Side-chain changes in a nanobody against a bacterial VOC domain-containing protein

Target sequence: MTNRKYEYVASCNGHFEIALRVENFQEVDKTYQKLIDFGATSILEPTTEPWGQRTCYISDPEGNLVEIGSFNKD

Starting nanobody, numbered sequentially along the chain like the target: QVQLVESGGGLVQAGGSLRLSCAASGFTFSVWRMEWYRQAPGKEREGLAMIRPSGHGTRYADSVKGRFTISRDNAKNTVYLQMNSLKPEDTAVYYCNVLDLRRYEPAKHYWGQGTQVTVSA

This is the structural model for those sequences.
Amino acid sequence: MTNRKYEYVASCNGHFEIALRVENFQEVDKTYQKLIDFGATSILEPTTEPWGQRTCYISDPEGNLVEIGSFNKD
Amino acid sequence: QVQLVESGGGLVQAGGSLRLSCAASGFTFSVWRMEWYRQAPGKEREGLAMIRPSGHGTRYADSVKGRFTISRDNAKNTVYLQMNSLKPEDTAVYYCNVLDLRRYEPAKHYWGQGTQVTVSA
């Protein structure tokens, strides 16, 4: 349950779009900040979307797009 | 420049179905999260559905879950909203929205002009 789950989304121009699912809303924000601190570029800061997911997007230094999200408020 | 053109709106009886299309142009193929919103007169804009750039992964607001289906055809740069079991309260202007997820830039939303859907009792 604490394991992050990766989903391959699609390859675009030789780069990957990855969905990382984390335990709850707090872990979305925490993971976002960790990745920014390690050199990722912010694409979308954490936000709670109308369909109930807390979501952010970052781009790693190689240009891969990573979605980080959770539906679990707690 | 990014352009989004919704179509497929119209008048439909309660219980009926309608399929909306949103044709996107003016950008290179890249990471495009597509979303549908609606706004009824005198109400705030309501987010309805989202589909990831690959077409894998969809999300729905509770108000439409089970009745509406979002899909996309990346070869045609087009997103669809299949609306079933329509109710008078679904009457609204429906907007598609693209979230531009270009790498190395902050994400940006682009909006279409909307298409009117009217559901009669």
């Amino acid at each position: 349950m604490t394991n992050r789950k990766y989903e391959y989304v699609a390859s675009c121009n030789g780069h990957f779009e990855i969905a990382l699912r984390v335990e709850n809303f707090q872990e979305v924000d925490k993971t976002y900040q960790k990745l920014i601190d390690f050199g990722a570029t912010s694409i979308l800061e954490p936000t709670t979307e109308p369909w109930g997911q807390r979501t952010c997007y970052i781009s790693d230094p190689e240009g891969n797009l990573v979605e980080i999200g959770s539906f679990n408020k707690d | 420049q990014v352009q989004l053109v919704e179509s497929g709106g119209g008048l439909v009886q309660a219980g009926g179905s309608l399929r909306l299309s949103c044709a996107a142009s003016g950008f290179t193929f890249s990471v495009w999260r597509m979303e549908w919103y609606r706004q009824a007169p005198g109400k705030e804009r309501e987010g309805l559905a989202m589909i990831r750039p690959s077409g894998h992964g969809t999300r729905y607001a509770d108000s439409v879950k089970g009745r509406f289906t979002i899909s996309r055809d990346n070869a045609k740069n087009t997103v669809y909203l299949q609306m079933n079991s329509l109710k008078p309260e679904d009457t609204a202007v429906y907007y598609c929205n693209v979230l531009d997820l270009r790498r190395y830039e902050p994400a940006k939303h682009y909006w279409g002009q909307g298409t009117q859907v009217t559901v009669s009792a």

All structures and effects on binding below came from prediction, and none was measured.

(1) Met50→Phe changed a CDR2 residue that rested against the target's Trp51. Introduced into this binder, it was a predicted setback for binding. No reliable pose emerged, perhaps because a rigid ring could not fit where flexible methionine had.

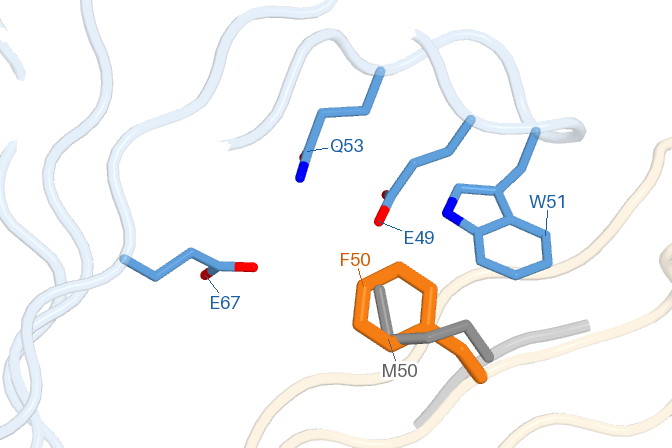
Met50→Phe beside the target's Glu49, Trp51, Gln53 and Glu67, with the old side chain gray, the new one orange and target residues blue. In every panel, a dashed line is a polar contact in that particular model; the discussion ignores those that don't recur across predictions.

(2) Met50→Asp put a short acid in place of the same Trp51 contact. It made predicted binding weaker, and the binder again could not be placed with confidence. A charged group was probably a poor substitute for a nonpolar chain against the tryptophan ring.

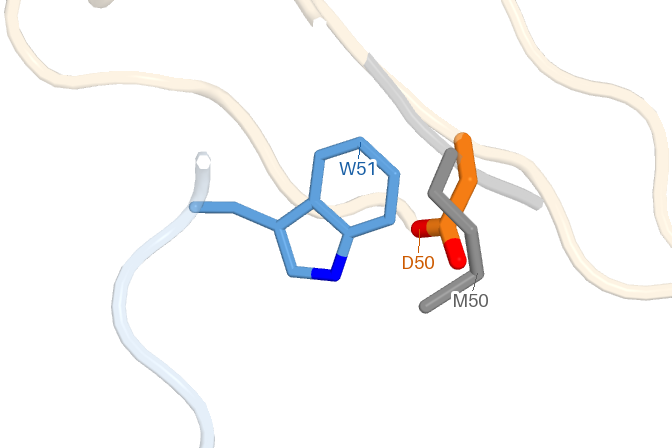
Met50→Asp with the target's Trp51.

(3) Ser54→Leu altered a CDR2 residue that only grazed the target's Ala10 and Glu17. This candidate was expected to bind about as tightly as the starting design, which was kept. Leucine merely brushed the target's Val9, Ala10 and Ser11, apparently adding little useful contact.

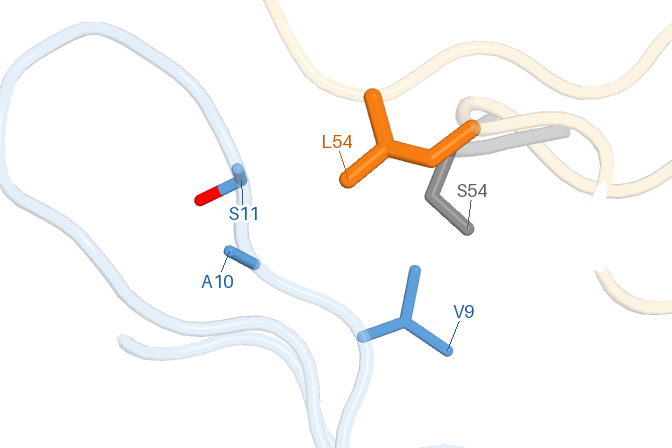
Ser54→Leu with the target's Val9, Ala10 and Ser11.

(4) Tyr104→Trp replaced a CDR3 residue that lay against the target's Gly63 and hydrogen-bonded to its backbone. Predicted binding was comparable, and the change was not adopted. Tryptophan held no consistent contact, suggesting that the tyrosine's bond contributed little.

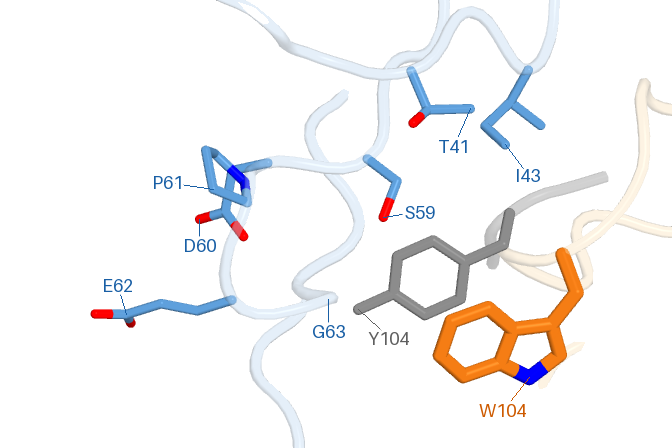
Tyr104→Trp near the target's Ile43, Ser59, Glu62 and Gly63.

(5) Leu101→Ala and Ala107→Val were made together in CDR3. Leu101 sat against the target's Ile43, Tyr57 and Leu65, while Ala107 touched Ile43 and Leu44 and shared a backbone hydrogen bond with Ile43. With both changes, modelled binding appeared greatly diminished, and no dependable pose was found. Shortening leucine may have left a hydrophobic gap, and branched valine may have crowded the backbone pairing, but the effects could not be separated.

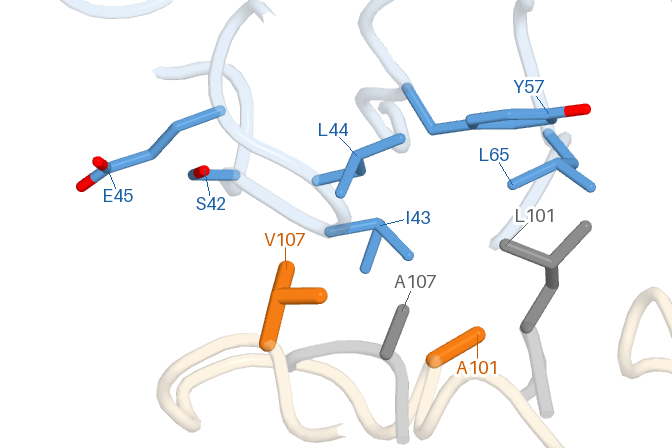
Leu101→Ala and Ala107→Val with the target's Ile43, Leu44, Tyr57 and Leu65.

(6) Ser54→Phe placed a ring where serine had skimmed the target's Ala10 and Glu17. It raised computed affinity, and the candidate became the best design so far. Phenylalanine settled against the target's Ala10 and Cys12. The binder's His56 also gained contact with the target's Tyr8, and its Arg52 was no longer close to the like-charged target Arg21. The broad ring probably covered this loop better than serine or leucine had.

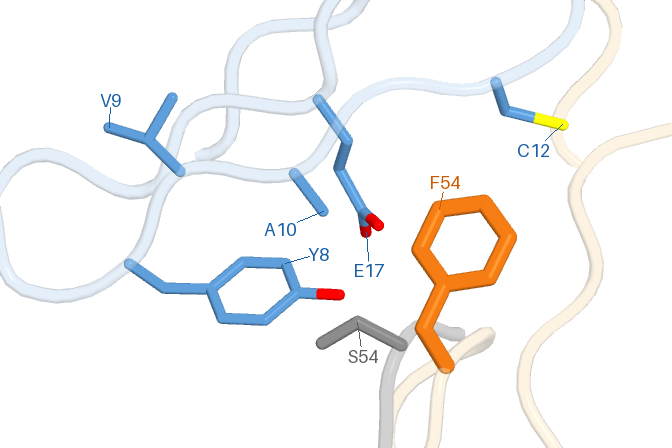
Ser54→Phe with the target's Tyr8, Ala10, Cys12 and Glu17.

(7) Arg102→Glu reversed the charge of a CDR3 residue in marginal contact with the target's Ile43. The change was predicted to be neutral for binding and was not kept. Glutamate touched Ile43 just as lightly, so charge seemed to matter little at this peripheral position.

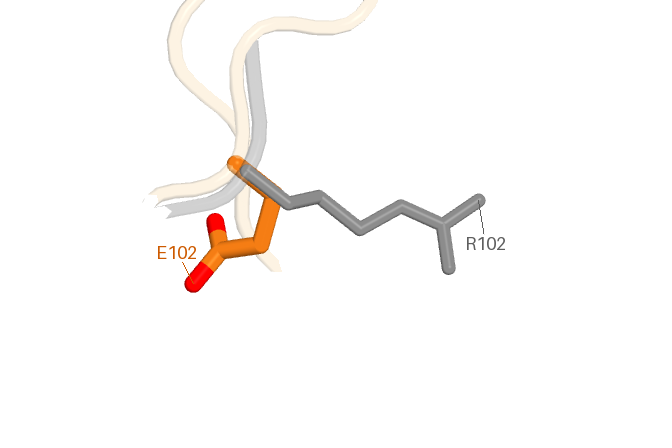
Arg102→Glu, with no target residue close enough to be drawn.

(8) Arg52→Asp replaced a CDR2 residue that formed salt bridges with the target's Glu7 and Glu67 and leaned on Tyr8. It made modelled binding weaker than in the best design so far. Aspartate found no lasting partner, and the pose shifted. The binder's Pro53, His56 and Arg59 lost contacts with the target's Glu17, Tyr8 and Glu7, respectively. A short acid was probably both unable to reach the glutamates and repelled by them.

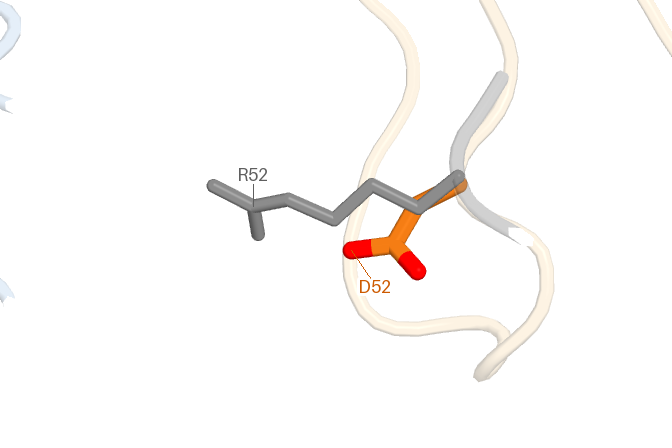
Arg52→Asp, with the old binder laid onto the new pose and no target residue near enough to draw.

(9) Leu101→Pro changed the CDR3 leucine, which in the best design so far contacted the target's Tyr57 and Leu65. This candidate was expected to bind less tightly. Proline made no stable contact, although the binder's Leu99 now reached the target's Leu44. Proline likely left the hydrophobic patch uncovered and may also have constrained the loop.

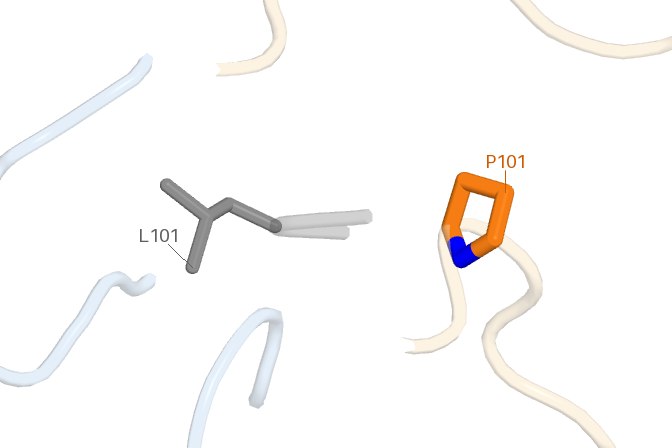
Leu101→Pro, with the old binder laid onto the new pose and no target residue within drawing range.

(10) Gly47→Pro in the framework was combined with Pro106→Val in CDR3. Gly47 had faint contact with the target's Pro50, as did Pro106 with Ser42 and Ile43. Predicted binding was much poorer, and no trustworthy pose was obtained. Such light contacts did not explain the loss. Either change could have disturbed the backbone, since glycine permits unusual conformations and proline restricts them.

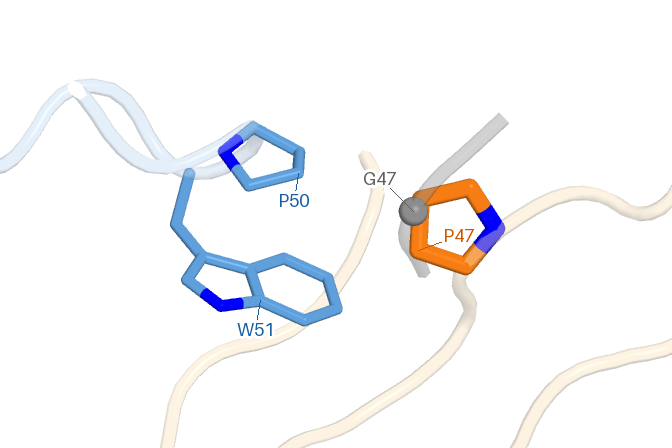
Gly47→Pro with the target's Pro50 and Trp51.

(11) Gly47→Ala added only a methyl group to the framework position bordering the target's Pro50. In the model, binding appeared diminished. Alanine pressed against Pro50, the binder's Phe54 reached the target's Leu65, and its Arg103 formed a salt bridge with Glu17. However, the binder's Arg33 lost its hydrogen bond to the target's Tyr57, and Arg52 and Pro53 lost contact with Tyr8 and Glu17, respectively. Even a small side chain here may have nudged the binder out of its preferred seating.

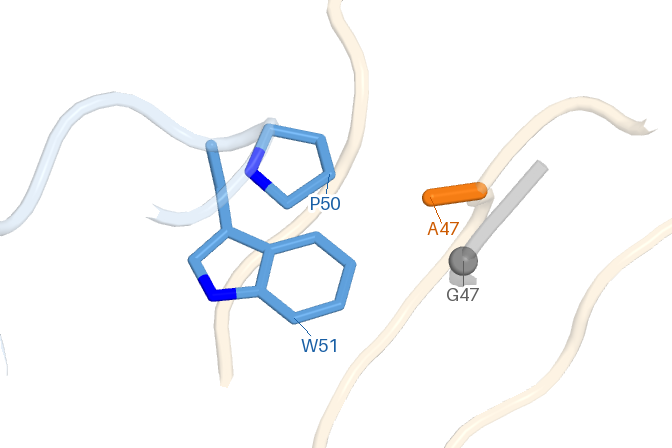
Gly47→Ala with the target's Pro50 and Trp51.

(12) Arg52→Lys and Pro106→Lys were introduced together. Arg52 paired with the target's Glu7 and Glu67 and touched Tyr8, while Pro106 grazed Ser42 and Ile43. The pair raised computed affinity, and both were carried forward in the best design so far. Lys52 preserved the arginine's contacts and Lys106 formed a salt bridge with the target's Glu45, although the binder's Pro53 lost contact with Glu17. The added charge pair may have helped, but neither change could be credited alone.

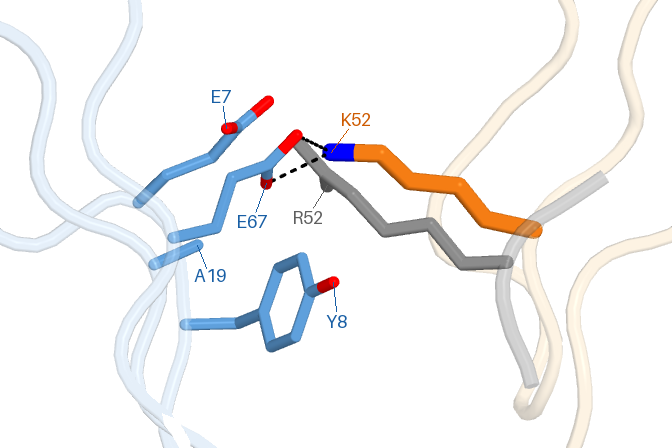
Arg52→Lys with the target's Glu7, Tyr8, Ala19 and Glu67.

(13) Lys52→Tyr put a neutral aromatic residue where lysine had bridged the target's Glu7 and Glu67 and touched Tyr8. It was a predicted improvement for binding, and this candidate became the best design so far. Tyrosine lay against the target's Glu67 and hydrogen-bonded to it and to Gln53, while the binder's Arg59 regained a hydrogen bond to Gln53. A ring with a hydroxyl probably suited this site because it supplied packing and polar bonds without placing positive charge near the target's Arg21.

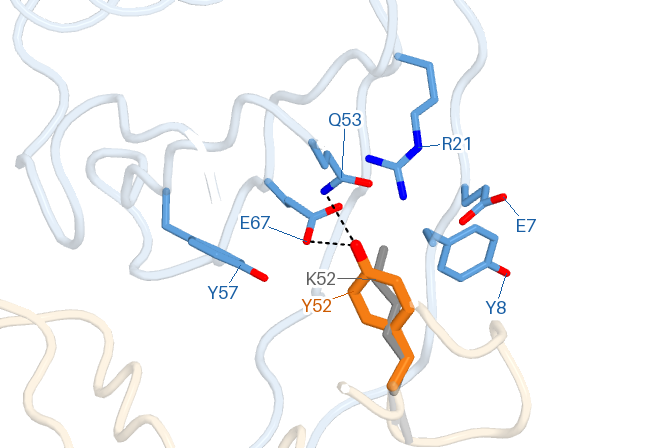
Lys52→Tyr with the target's Glu7, Tyr8, Arg21, Gln53, Tyr57 and Glu67.

(14) Glu105→Phe and Lys106→Pro changed neighboring CDR3 residues. In the best design so far, Glu105 brushed the target's Ile43, and Lys106 only skimmed Ser42 and Ile43, no longer pairing with Glu45. Together the changes made predicted binding essentially no different, and neither was kept. Phenylalanine had no consistent partner and proline grazed Ile43. Unless opposing effects cancelled, both positions contributed little.

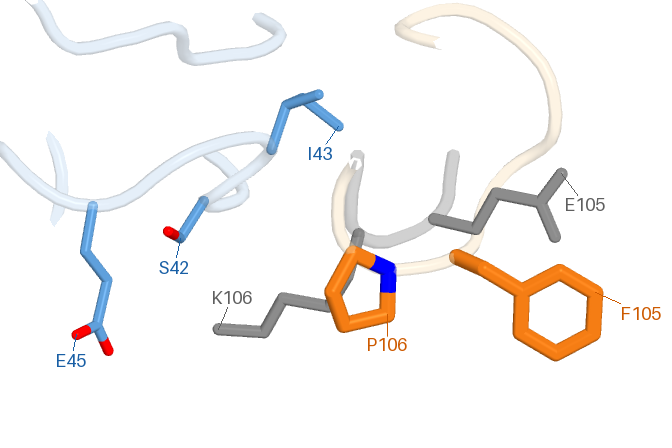
Glu105→Phe and Lys106→Pro with the target's Ser42, Ile43 and Glu45.

(15) Tyr52→Arg restored the original residue in place of the tyrosine bonded to the target's Gln53 and Glu67. This candidate was expected to bind far less tightly than the best design so far. Arginine formed a salt bridge with Glu67 but no bond to Gln53, and the binder's Arg103 gained contact with the target's Ser59. Charge pairing apparently could not replace the fit of the ring and its hydroxyl.

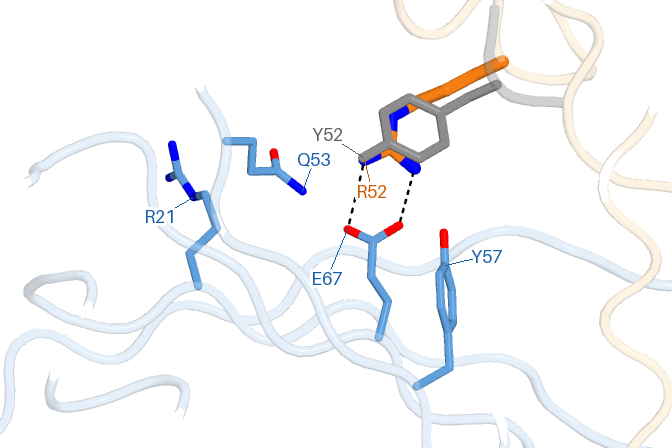
Tyr52→Arg with the target's Arg21, Gln53, Tyr57 and Glu67.

(16) Phe54→Asp replaced the CDR2 ring, which by then touched the target's Ala10 and Glu17 only lightly. Modelled binding was much poorer. Aspartate contacted Ala10, and the binder's Arg59 lost its hydrogen bond to the target's Gln53, although its Glu35 was no longer close to the like-charged target Glu49. The ring's own contacts did not account for so large a loss. An acid near the target's Glu17 may have been unfavorable in itself.

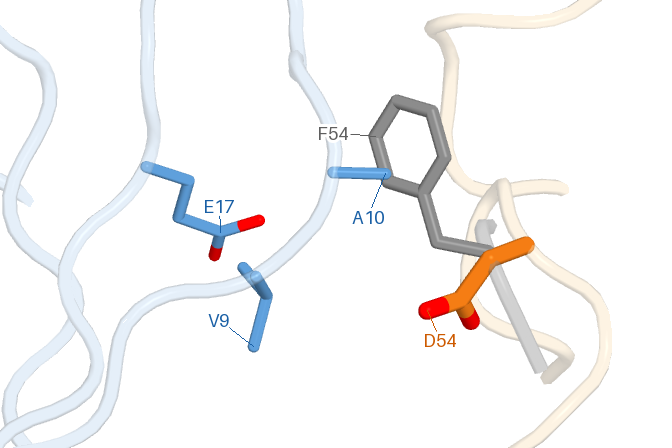
Phe54→Asp with the target's Val9, Ala10 and Glu17.

(17) Tyr52→Asp and Phe54→Asp replaced the tyrosine bonded to the target's Gln53 and Glu67 and the phenylalanine bordering Ala10 and Glu17. With both, predicted binding appeared greatly diminished. Neither aspartate kept a stable contact. The binder's Val31 left the target's Cys12, while its Trp32, Arg33 and Leu99 engaged the target's Asn13. Some like-charge pairings were relieved, but the added acids were probably repelled by nearby target glutamates, consistent with each aspartate's earlier result.

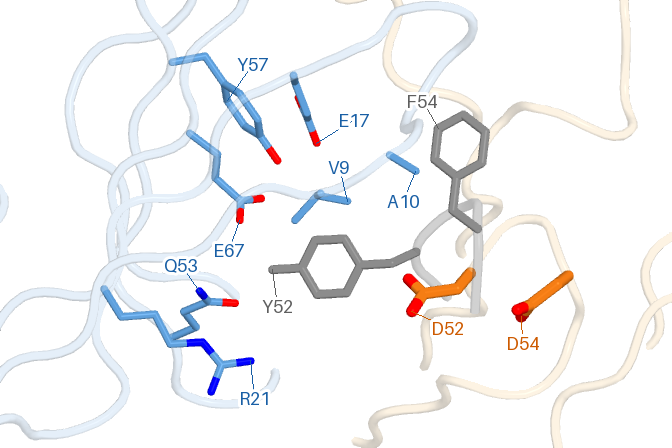
Tyr52→Asp and Phe54→Asp with the target's Ala10, Glu17, Arg21, Gln53 and Glu67.

The best design overall was candidate 13, carrying Arg52→Tyr, Ser54→Phe and Pro106→Lys relative to the start. It was predicted to bind far better than the starting nanobody, with moderate confidence in the modelled interface.

Final sequence: QVQLVESGGGLVQAGGSLRLSCAASGFTFSVWRMEWYRQAPGKEREGLAMIYPFGHGTRYADSVKGRFTISRDNAKNTVYLQMNSLKPEDTAVYYCNVLDLRRYEKAKHYWGQGTQVTVSA

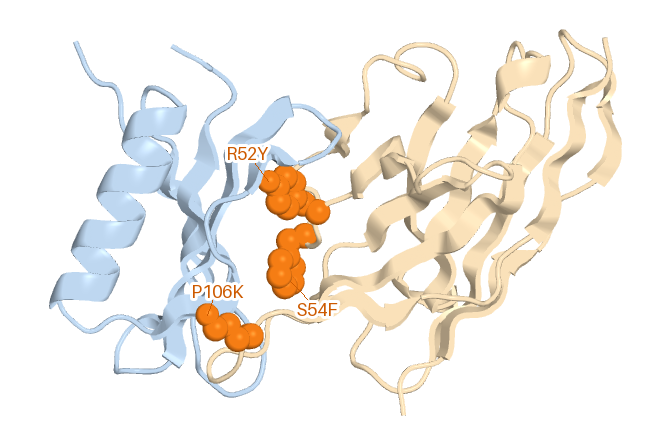
The final complex, with the target pale blue, the binder pale orange and side chains that differ from the start as orange spheres.

Against this target, the predictions favored a binder with flexible, nonpolar Met50 against the target's Trp51 and hydrophobic Leu101 on the patch formed by Ile43, Tyr57 and Leu65. In CDR2 they favored aromatic residues: tyrosine at 52, bonding to the target's Gln53 and Glu67, and phenylalanine at 54, near Ala10. The binder's small Ala107 paired with the backbone of the target's Ile43, its Arg33 bonded to Glu49 and Tyr57, and its Arg59 engaged Trp51, Gln53 and Phe71, although none of these three was varied alone. Binder positions 102 and 104 tolerated the changes tried, as did 105 and 106 together. The predictions argued against aspartate at 50, 52 or 54, phenylalanine at 50, proline at 101, a return to arginine at 52, and even a small side chain in place of Gly47.